An antibody Fv against a bacterial GIY-YIG domain-containing protein

The binder covered an arginine-rich surface of a bacterial GIY-YIG domain-containing protein, made up of a loop and the helices and strands beside it.

Target: MWYVYVLISEMDGRRYIGCSGDLQRRMREHEDGMVASTRARRPLKLIHTEQFGSRIDAMKREKFFKTGKGREFLKLSGF

Starting design: VH: EVQLQQSGAELVRPGALVKLSCKASGFILSRYVTHWVKQRPEQGLEWIGWILPGRGEIIYDPRFRGKASITADTSSNTAYLQLSSLTSEDAAVYYCATEVILNGEFFIYWGQGTTLTVSA VL: DIQMTQSPSSLFASLGGKVTITCKASQDLDDELAWFQHKPGKGPRLLIHYASELAPGIPSRFSGSGSGRDYSFSISNLEPEDIATYYCLQGFGKWTFGGGTKLEIK

Folding the sequences together gives this model.
């Protein structure tokens, strides 16, 4: 089971979008400062997740969320 | 603009202690992670450790524990690397680098390097 | 600890040509991988972060790709200014560098 997830940084108010096969492990890694892209942006809040049966489908969704249209979708959805 | 300005070249004796500096301009150093990196000729880059001053977090590579001490001074916007009990193995170029996020963009800024020479 | 295997250790190429450098990690990096250029007497310069995203001001003839454990970096339309040593870097927990690739242009 693969997940696309969206975090919001309390430090800068901006999103981080990622993909993981083990969501709980990945959230702990973000909290513990193990991820370079987010360790200075803590605290982080998980605001959205989507599940996928394949890594390829999750990666396609992650890529979409990183586009201008994907950001607009997240904004309109309240994320 | 964003810069990391490192202190000038050092020539020191074996057994001495040296403190290298890395002054940040254009961003608040304490908000971001600053790394120290060692480069000897033909040996590539060696990571020493990092500091995130605003969270009080410091991590070292085990190979540098007891050798290196990383600190920061928020008031001067400067990170420091102290090297103790110097030997010829410590002769290298030392870089600082900061992981910075500005306007949502992630970037790594590097200092120009400080050459450390250890005379016999 | 994560090991990074960078290949090749050196390259010779022609002006206007293309080169490709690879990095293999001992575990999944989840795209937390950067590429940078290092010239003698200067600080390193970030080219690519998050596996494929160009740093601000970097020409599009530089590119990165890959995922999981396997990553690639390419320079097309080689110019004399591209003579340098190139490194990959993973930033999970701590920094781990690849062994470097020295690029020479004939």
């Amino acid at each position: 089971m693969w997940y696309v997830y969206v975090l919001i940084s309390e430090m800068d108010g901006r999103r981080y979008i990622g993909c993981s096969g083990d969501l709980q492990r990945r959230m702990r890694e973000h909290e513990d400062g193990m991820v370079a892209s987010t360790r200075a942006r803590r605290p982080l809040k998980l605001i959205h997740t989507e599940q996928f049966g394949s890594r390829i489908d999750a990666m396609k969704r992650e890529k979409f969320f990183k586009t201008g249209k994907g950001r607009e979708f997240l904004k309109l959805s309240g994320f | 603009e964003v810069q990391l300005q490192q202190s000038g070249a050092e020539l020191v004796r074996p057994g001495a202690l040296v403190k290298l500096s890395c002054k940040a301009s254009g961003f608040i150093l304490s908000r971001y992670v600053t790394h120290w990196v060692k480069q000897r000729p033909e040996q590539g880059l060696e990571w020493i450790g990092w500091i995130l001053p605003g969270r009080g977090e410091i991590i070292y590579d085990p190979r540098f524990r007891g050798k290196a001490s990383i600190t920061a001074d928020t008031s001067s916007n400067t990170a420091y690397l102290q090297l103790s009990s110097l030997t010829s193995e410590d002769a290298a170029v030392y870089y600082c680098a900061t992981e910075v996020i500005l306007n949502g963009e992630f970037f790594i800024y590097w200092g120009q390097g400080t050459t450390l020479t250890v005379s016999a | 600890d994560i090991q990074m295997t960078q290949s090749p250790s050196s390259l010779f190429a022609s002006l206007g040509g293309k080169v490709t450098i690879t990095c293999k990690a001992s575990q999944d990096l989840d795209d937390e991988l950067a590429w940078f250029q290092h010239k003698p007497g200067k600080g390193p310069r970030l080219l690519i972060h998050y596996a494929s995203e160009l740093a601000p001001g970097i020409p599009s003839r530089f590119s990165g790709s890959g995922s999981g454990r396997d990553y690639s970096f390419s320079i097309s339309n080689l110019e004399p200014e591209d003579i340098a040593t190139y490194y990959c870097l993973q930033g999970f927990g701590k920094w781990t560098f690849g062994g470097g690739t020295k690029l020479e242009i004939k």

All structures and outcomes were computed, each effect coming from a comparison of modelled interfaces rather than from measurement. H: and L: mark the binder's heavy and light chains, target residues have no prefix, and numbering is sequential along each chain. Each mutant was built on, and compared with, the working design, the best so far.

The first mutant, with aspartate in place of H:Glu99, was predicted to bind far more weakly. The glutamate in CDR-H3 had formed a salt bridge with Arg39, and the mutant could not be placed reliably on the target. Aspartate has the same charge but is one carbon shorter, so reach probably mattered.

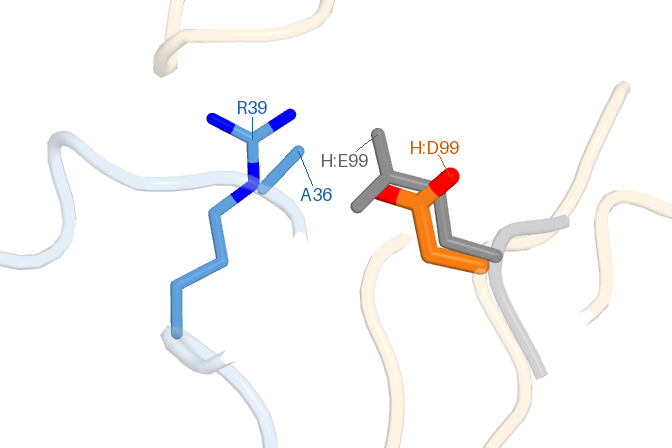
Aspartate in place of H:Glu99, overlaid on the earlier pose near Ala36 and Arg39, with the old side chain gray, the new orange and target residues blue. Throughout, dashed lines are the polar contacts of just the one model drawn; only those that persist from model to model count as bonds in the text.

Isoleucine in place of H:Leu52 and tyrosine in place of H:Arg55 gave a large predicted loss. In CDR-H2, the leucine had grazed Arg39, Ala40 and Arg42, while the arginine had rested against Arg42 despite their like charges. No dependable pose emerged, and either substitution could have been responsible.

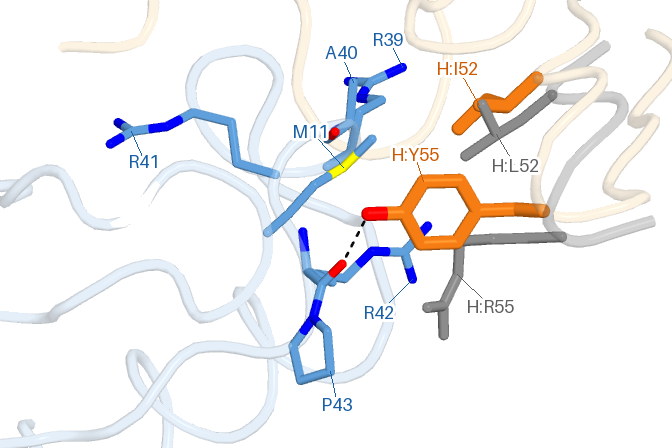
Isoleucine and tyrosine in place of H:Leu52 and H:Arg55, near Arg39, Ala40 and Arg42.

With lysine in place of H:Arg55 and leucine in place of L:Gly91, the predicted effect was positive. Lysine still lay against Arg42 and added a hydrogen bond to its backbone. Leucine, in CDR-L3, kept the glycine's backbone hydrogen bond to Arg39 and supplied a nonpolar side chain that met Ala36. Either might have helped, and both entered the working design.

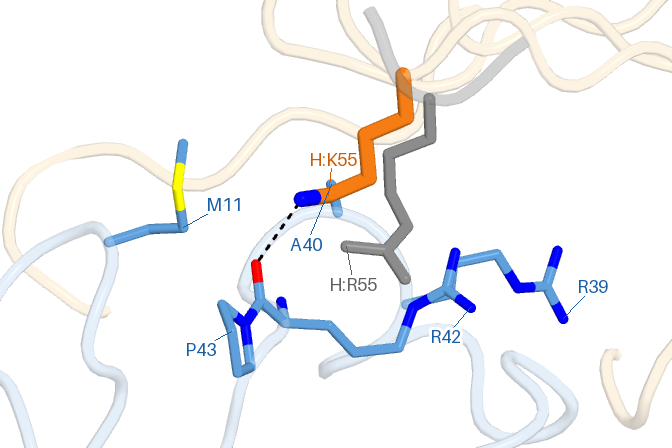
Lysine in place of H:Arg55, near Arg39, Ala40 and Arg42.

Glutamine in place of H:Gly104 left predicted binding about the same. It packed against Arg14, which the glycine had only brushed, but the extra contact brought no evident benefit and the glycine stayed.

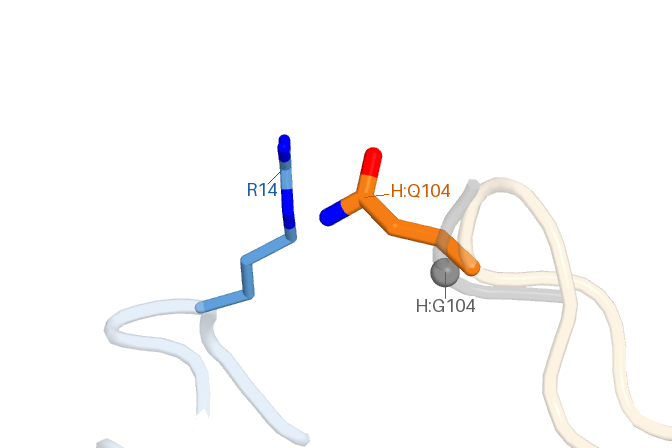
Glutamine in place of H:Gly104, beside Arg14.

The mutant with threonine in place of H:Ile101 and phenylalanine in place of L:Leu91 ranked worse. Isoleucine had packed against Arg41, whereas the smaller, polar threonine merely skimmed Ser37. Phenylalanine preserved the leucine's contacts, although a hydrogen bond between L:Tyr50 and Glu62 disappeared. The lost packing at Arg41 was a plausible but unproven cause.

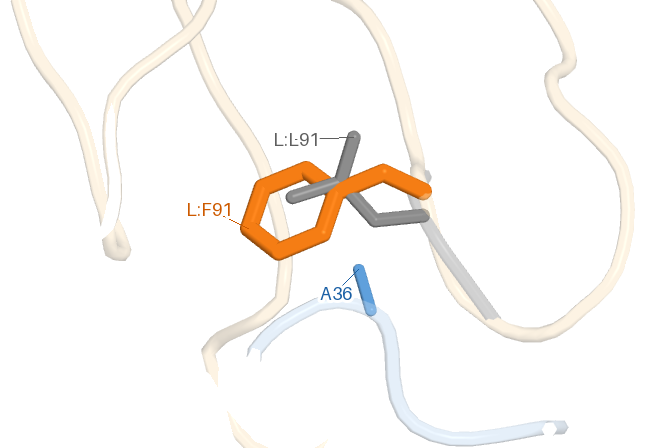
Phenylalanine in place of L:Leu91, beside Ala36.

Leucine in place of H:Arg31, together with tryptophan in place of L:Leu91, ranked far worse. Both residues tried at H:31 scarcely reached Ala40. Tryptophan retained the contacts with Ala36 and Arg39, and the bond from L:Tyr50 to Glu62 again vanished. These modest changes did not explain so large a drop.

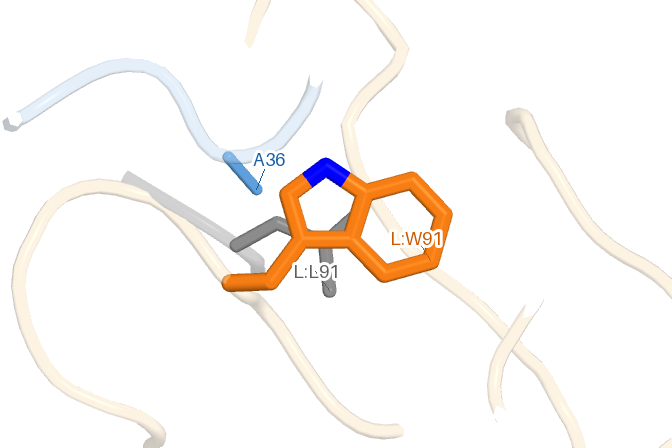
Tryptophan in place of L:Leu91, beside Ala36.

For arginine in place of H:Leu52 and tyrosine in place of H:Asn103, the predicted effect was strongly negative. Leucine had by then been packing against Ala40. Arginine bonded to the backbone of Arg39 but brought positive charge close to Arg42, and H:Lys55 lost its hold on that residue. Tyrosine, like asparagine, hardly met Arg14, so repulsion in CDR-H2 seemed the likelier explanation.

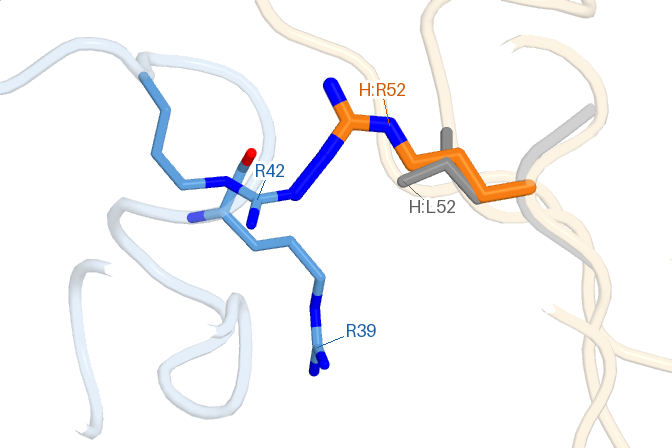
Arginine in place of H:Leu52, near Arg39 and Arg42, with the old binder overlaid on the new pose.

Tryptophan in place of H:Phe106 was predicted to bind more weakly. Phenylalanine had lain against Ala36 and Ser37, but tryptophan only grazed Ala36. The larger ring apparently could not settle against this part of the loop.

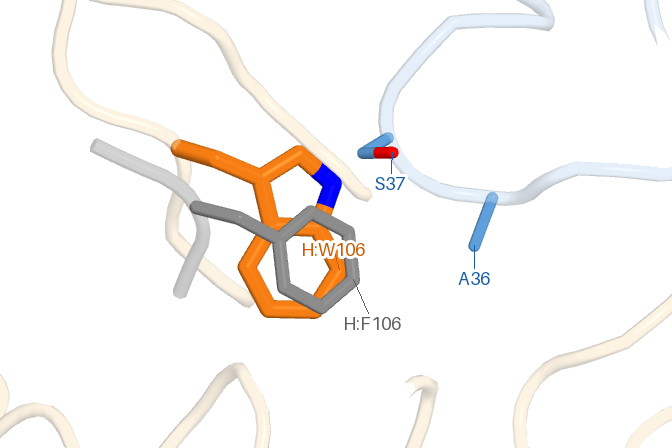
Tryptophan in place of H:Phe106, near Ala36 and Ser37.

Combining isoleucine in place of H:Tyr32 with tyrosine in place of L:Glu32 produced a large predicted loss. The heavy-chain tyrosine had been marginal, just reaching Ala40, while the CDR-L1 glutamate formed a salt bridge with Arg26 in the working design. The mutant had no credible pose, perhaps because an acid facing a basic surface had been removed.

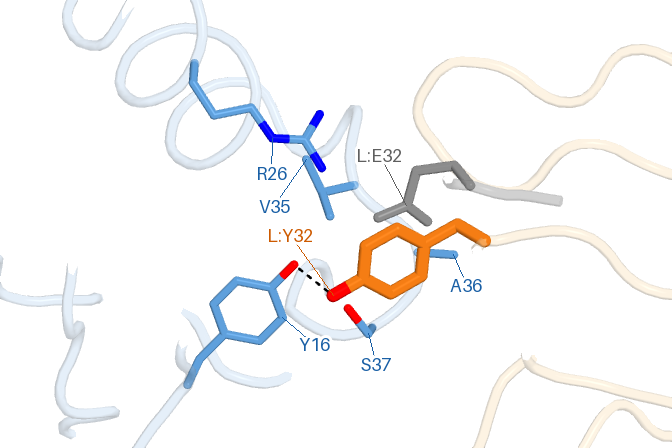
Tyrosine in place of L:Glu32, near Tyr16, Arg26, Val35, Ala36 and Ser37.

Histidine in place of L:Tyr50 and tryptophan in place of L:Leu91 ranked worse. Histidine bonded to Ser37, giving up the tyrosine's bond to Glu62, while tryptophan kept the leucine's contacts. Every mutant with a ring at L:91 had thus lost ground, which suggested limited room, although each carried a second substitution.

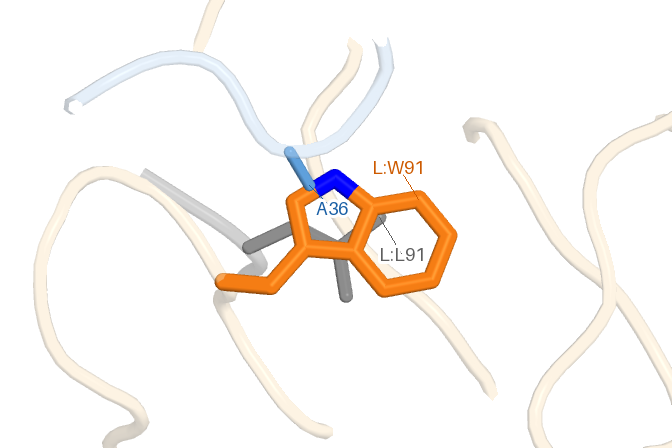
Tryptophan in place of L:Leu91, next to Ala36.

Arginine in place of H:Lys55 and tyrosine in place of L:Asp30 yielded a predicted gain, and both were carried forward. Aspartate had formed a salt bridge with Arg26 but also sat near the negative Glu29. Neutral tyrosine avoided that conflict, packed against Arg26 and hydrogen-bonded to Arg25, while L:Asp28 gained a salt bridge with the target's Arg55. The restored arginine lost the lysine's backbone bond and again set its charge beside Arg42, so the tyrosine was the more plausible contributor.

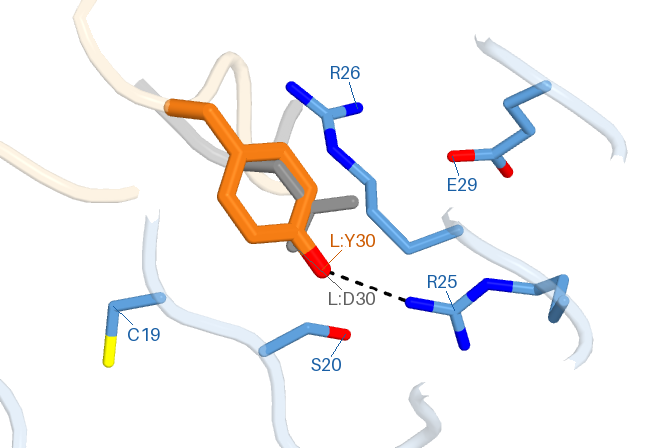
Tyrosine in place of L:Asp30, near Arg25, Arg26 and Glu29.

The mutant carrying phenylalanine in place of H:Glu99 and tyrosine in place of L:Trp95 was predicted to bind far more weakly. The tryptophan had only brushed Arg39, whereas the glutamate had paired with its charge, as phenylalanine cannot. No reliable pose was found, echoing the result with aspartate at H:99.

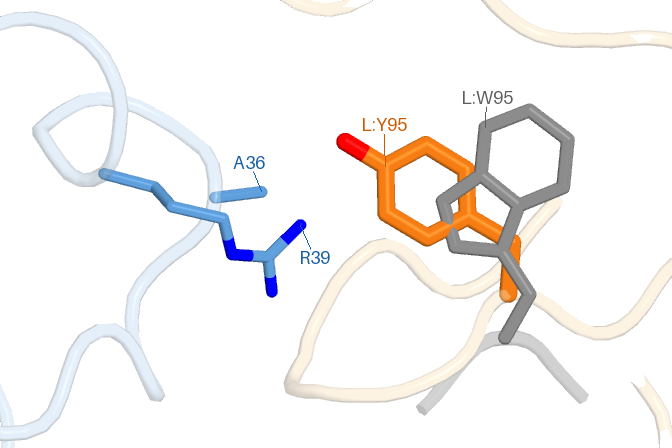
Tyrosine in place of L:Trp95, near Ala36 and Arg39.

With histidine in place of L:Tyr30 and tyrosine in place of L:Phe92, the design ranked far worse. The shorter histidine lost the bond to Arg25 and scarcely reached Arg26. Tyrosine at L:92 kept the packing against Glu29 and Met34 and added a hydrogen bond to Glu29. The visible losses therefore pointed to L:30, although a cost of the new hydroxyl could not be excluded.

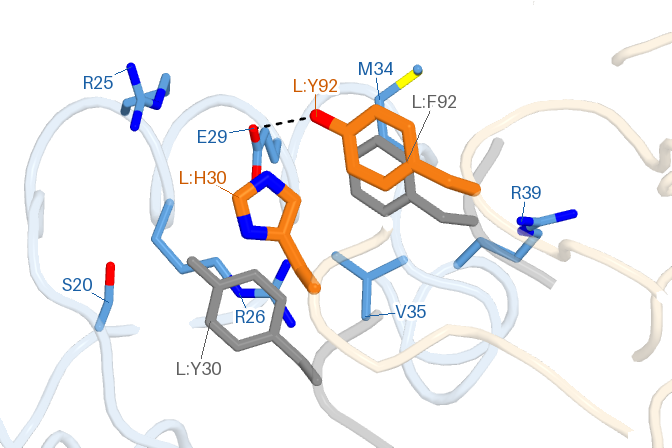
Histidine and tyrosine in place of L:Tyr30 and L:Phe92, near Arg25, Arg26, Glu29 and Met34.

Methionine in place of H:Phe106 was predicted to bind more tightly and joined the working design. It kept the packing against Ala36, though not Ser37. Nearby, H:Asn103 now packed against Arg14 and the backbone of H:Gly104 bonded to Arg41. A slim, flexible chain may have let CDR-H3 settle as neither aromatic ring had.

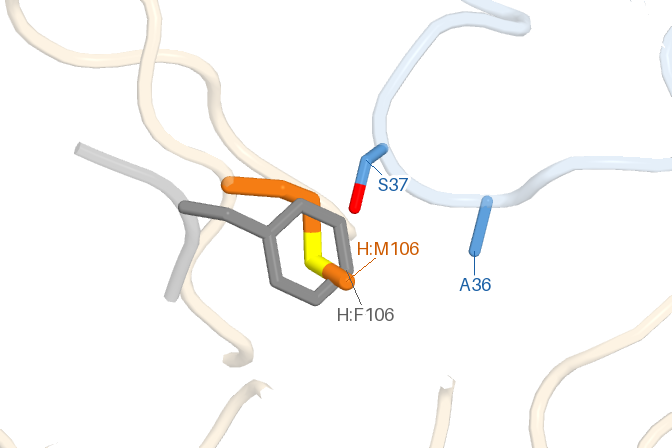
Methionine in place of H:Phe106, near Ala36 and Ser37.

Tryptophan in place of H:Met106 and glycine in place of L:Asp28 had a negative predicted effect. Tryptophan made only glancing contact with Ala36 and Ser37, and the new CDR-H3 contacts with Arg14 and Arg41 disappeared. Glycine gave up the salt bridge with the target's Arg55. Since tryptophan had already been unfavorable alone, the glycine's share remained uncertain.

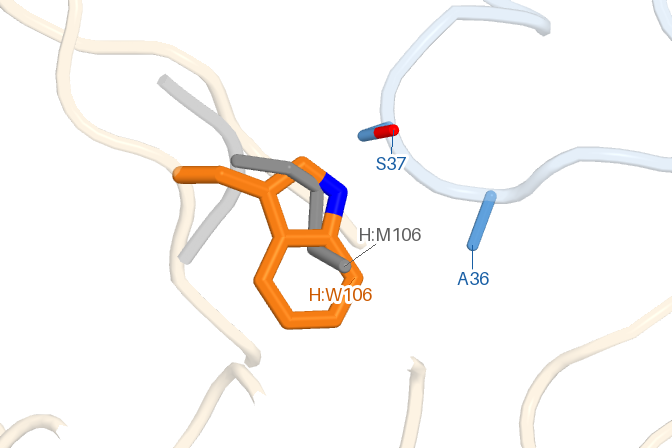
Tryptophan in place of H:Met106, near Ala36 and Ser37.

Tyrosine in place of H:Gly104 and methionine in place of L:Glu32 brought a large predicted loss, with no trustworthy pose. The glycine's backbone had bonded to Arg41. The glutamate had packed against Val35 and Ala36 and hydrogen-bonded to Ala36 and Ser37, a network methionine is ill suited to keep. Glutamine had earlier been tolerated at H:104, but a bulky ring there might also have contributed.

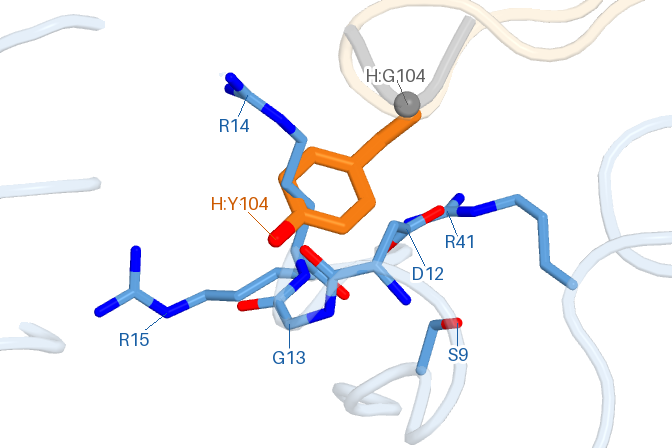
Tyrosine in place of H:Gly104, overlaid on the earlier pose near Asp12, Arg14 and Arg41.

The best design overall differed from the start by leucine in place of L:Gly91, tyrosine in place of L:Asp30 and methionine in place of H:Phe106. It ranked far better than the starting design, and its interface was predicted with confidence.

Final design: VH: EVQLQQSGAELVRPGALVKLSCKASGFILSRYVTHWVKQRPEQGLEWIGWILPGRGEIIYDPRFRGKASITADTSSNTAYLQLSSLTSEDAAVYYCATEVILNGEMFIYWGQGTTLTVSA VL: DIQMTQSPSSLFASLGGKVTITCKASQDLYDELAWFQHKPGKGPRLLIHYASELAPGIPSRFSGSGSGRDYSFSISNLEPEDIATYYCLQLFGKWTFGGGTKLEIK

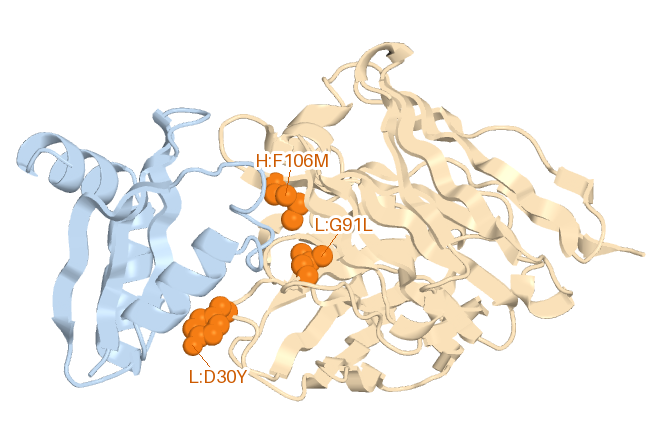
The final complex, with the target pale blue, the binder pale orange and side chains that differ from the start as orange spheres.

The predictions favored a binder that gripped the target loop from Met34 to Arg42. Arg39 called for a full-length glutamate at H:99, supported by backbone bonds from L:91 and L:93. Ala36 suited nonpolar, nonaromatic partners, methionine at H:106 and probably leucine at L:91. The best design also kept glutamate at L:32 for Ser37, glutamate at H:57 for Arg42, isoleucine at H:101 against Arg41 and phenylalanine at L:92 against Met34. On the helices, tyrosine at L:30 appeared to suit Arg25 and Arg26, with aspartate at L:28 meeting Arg55. The predictions argued against shortening H:Glu99 or placing tryptophan at H:106. Less certainly, because these substitutions came in pairs, they disfavored removing the acid at L:32, rings at L:91 and added positive charge at H:52.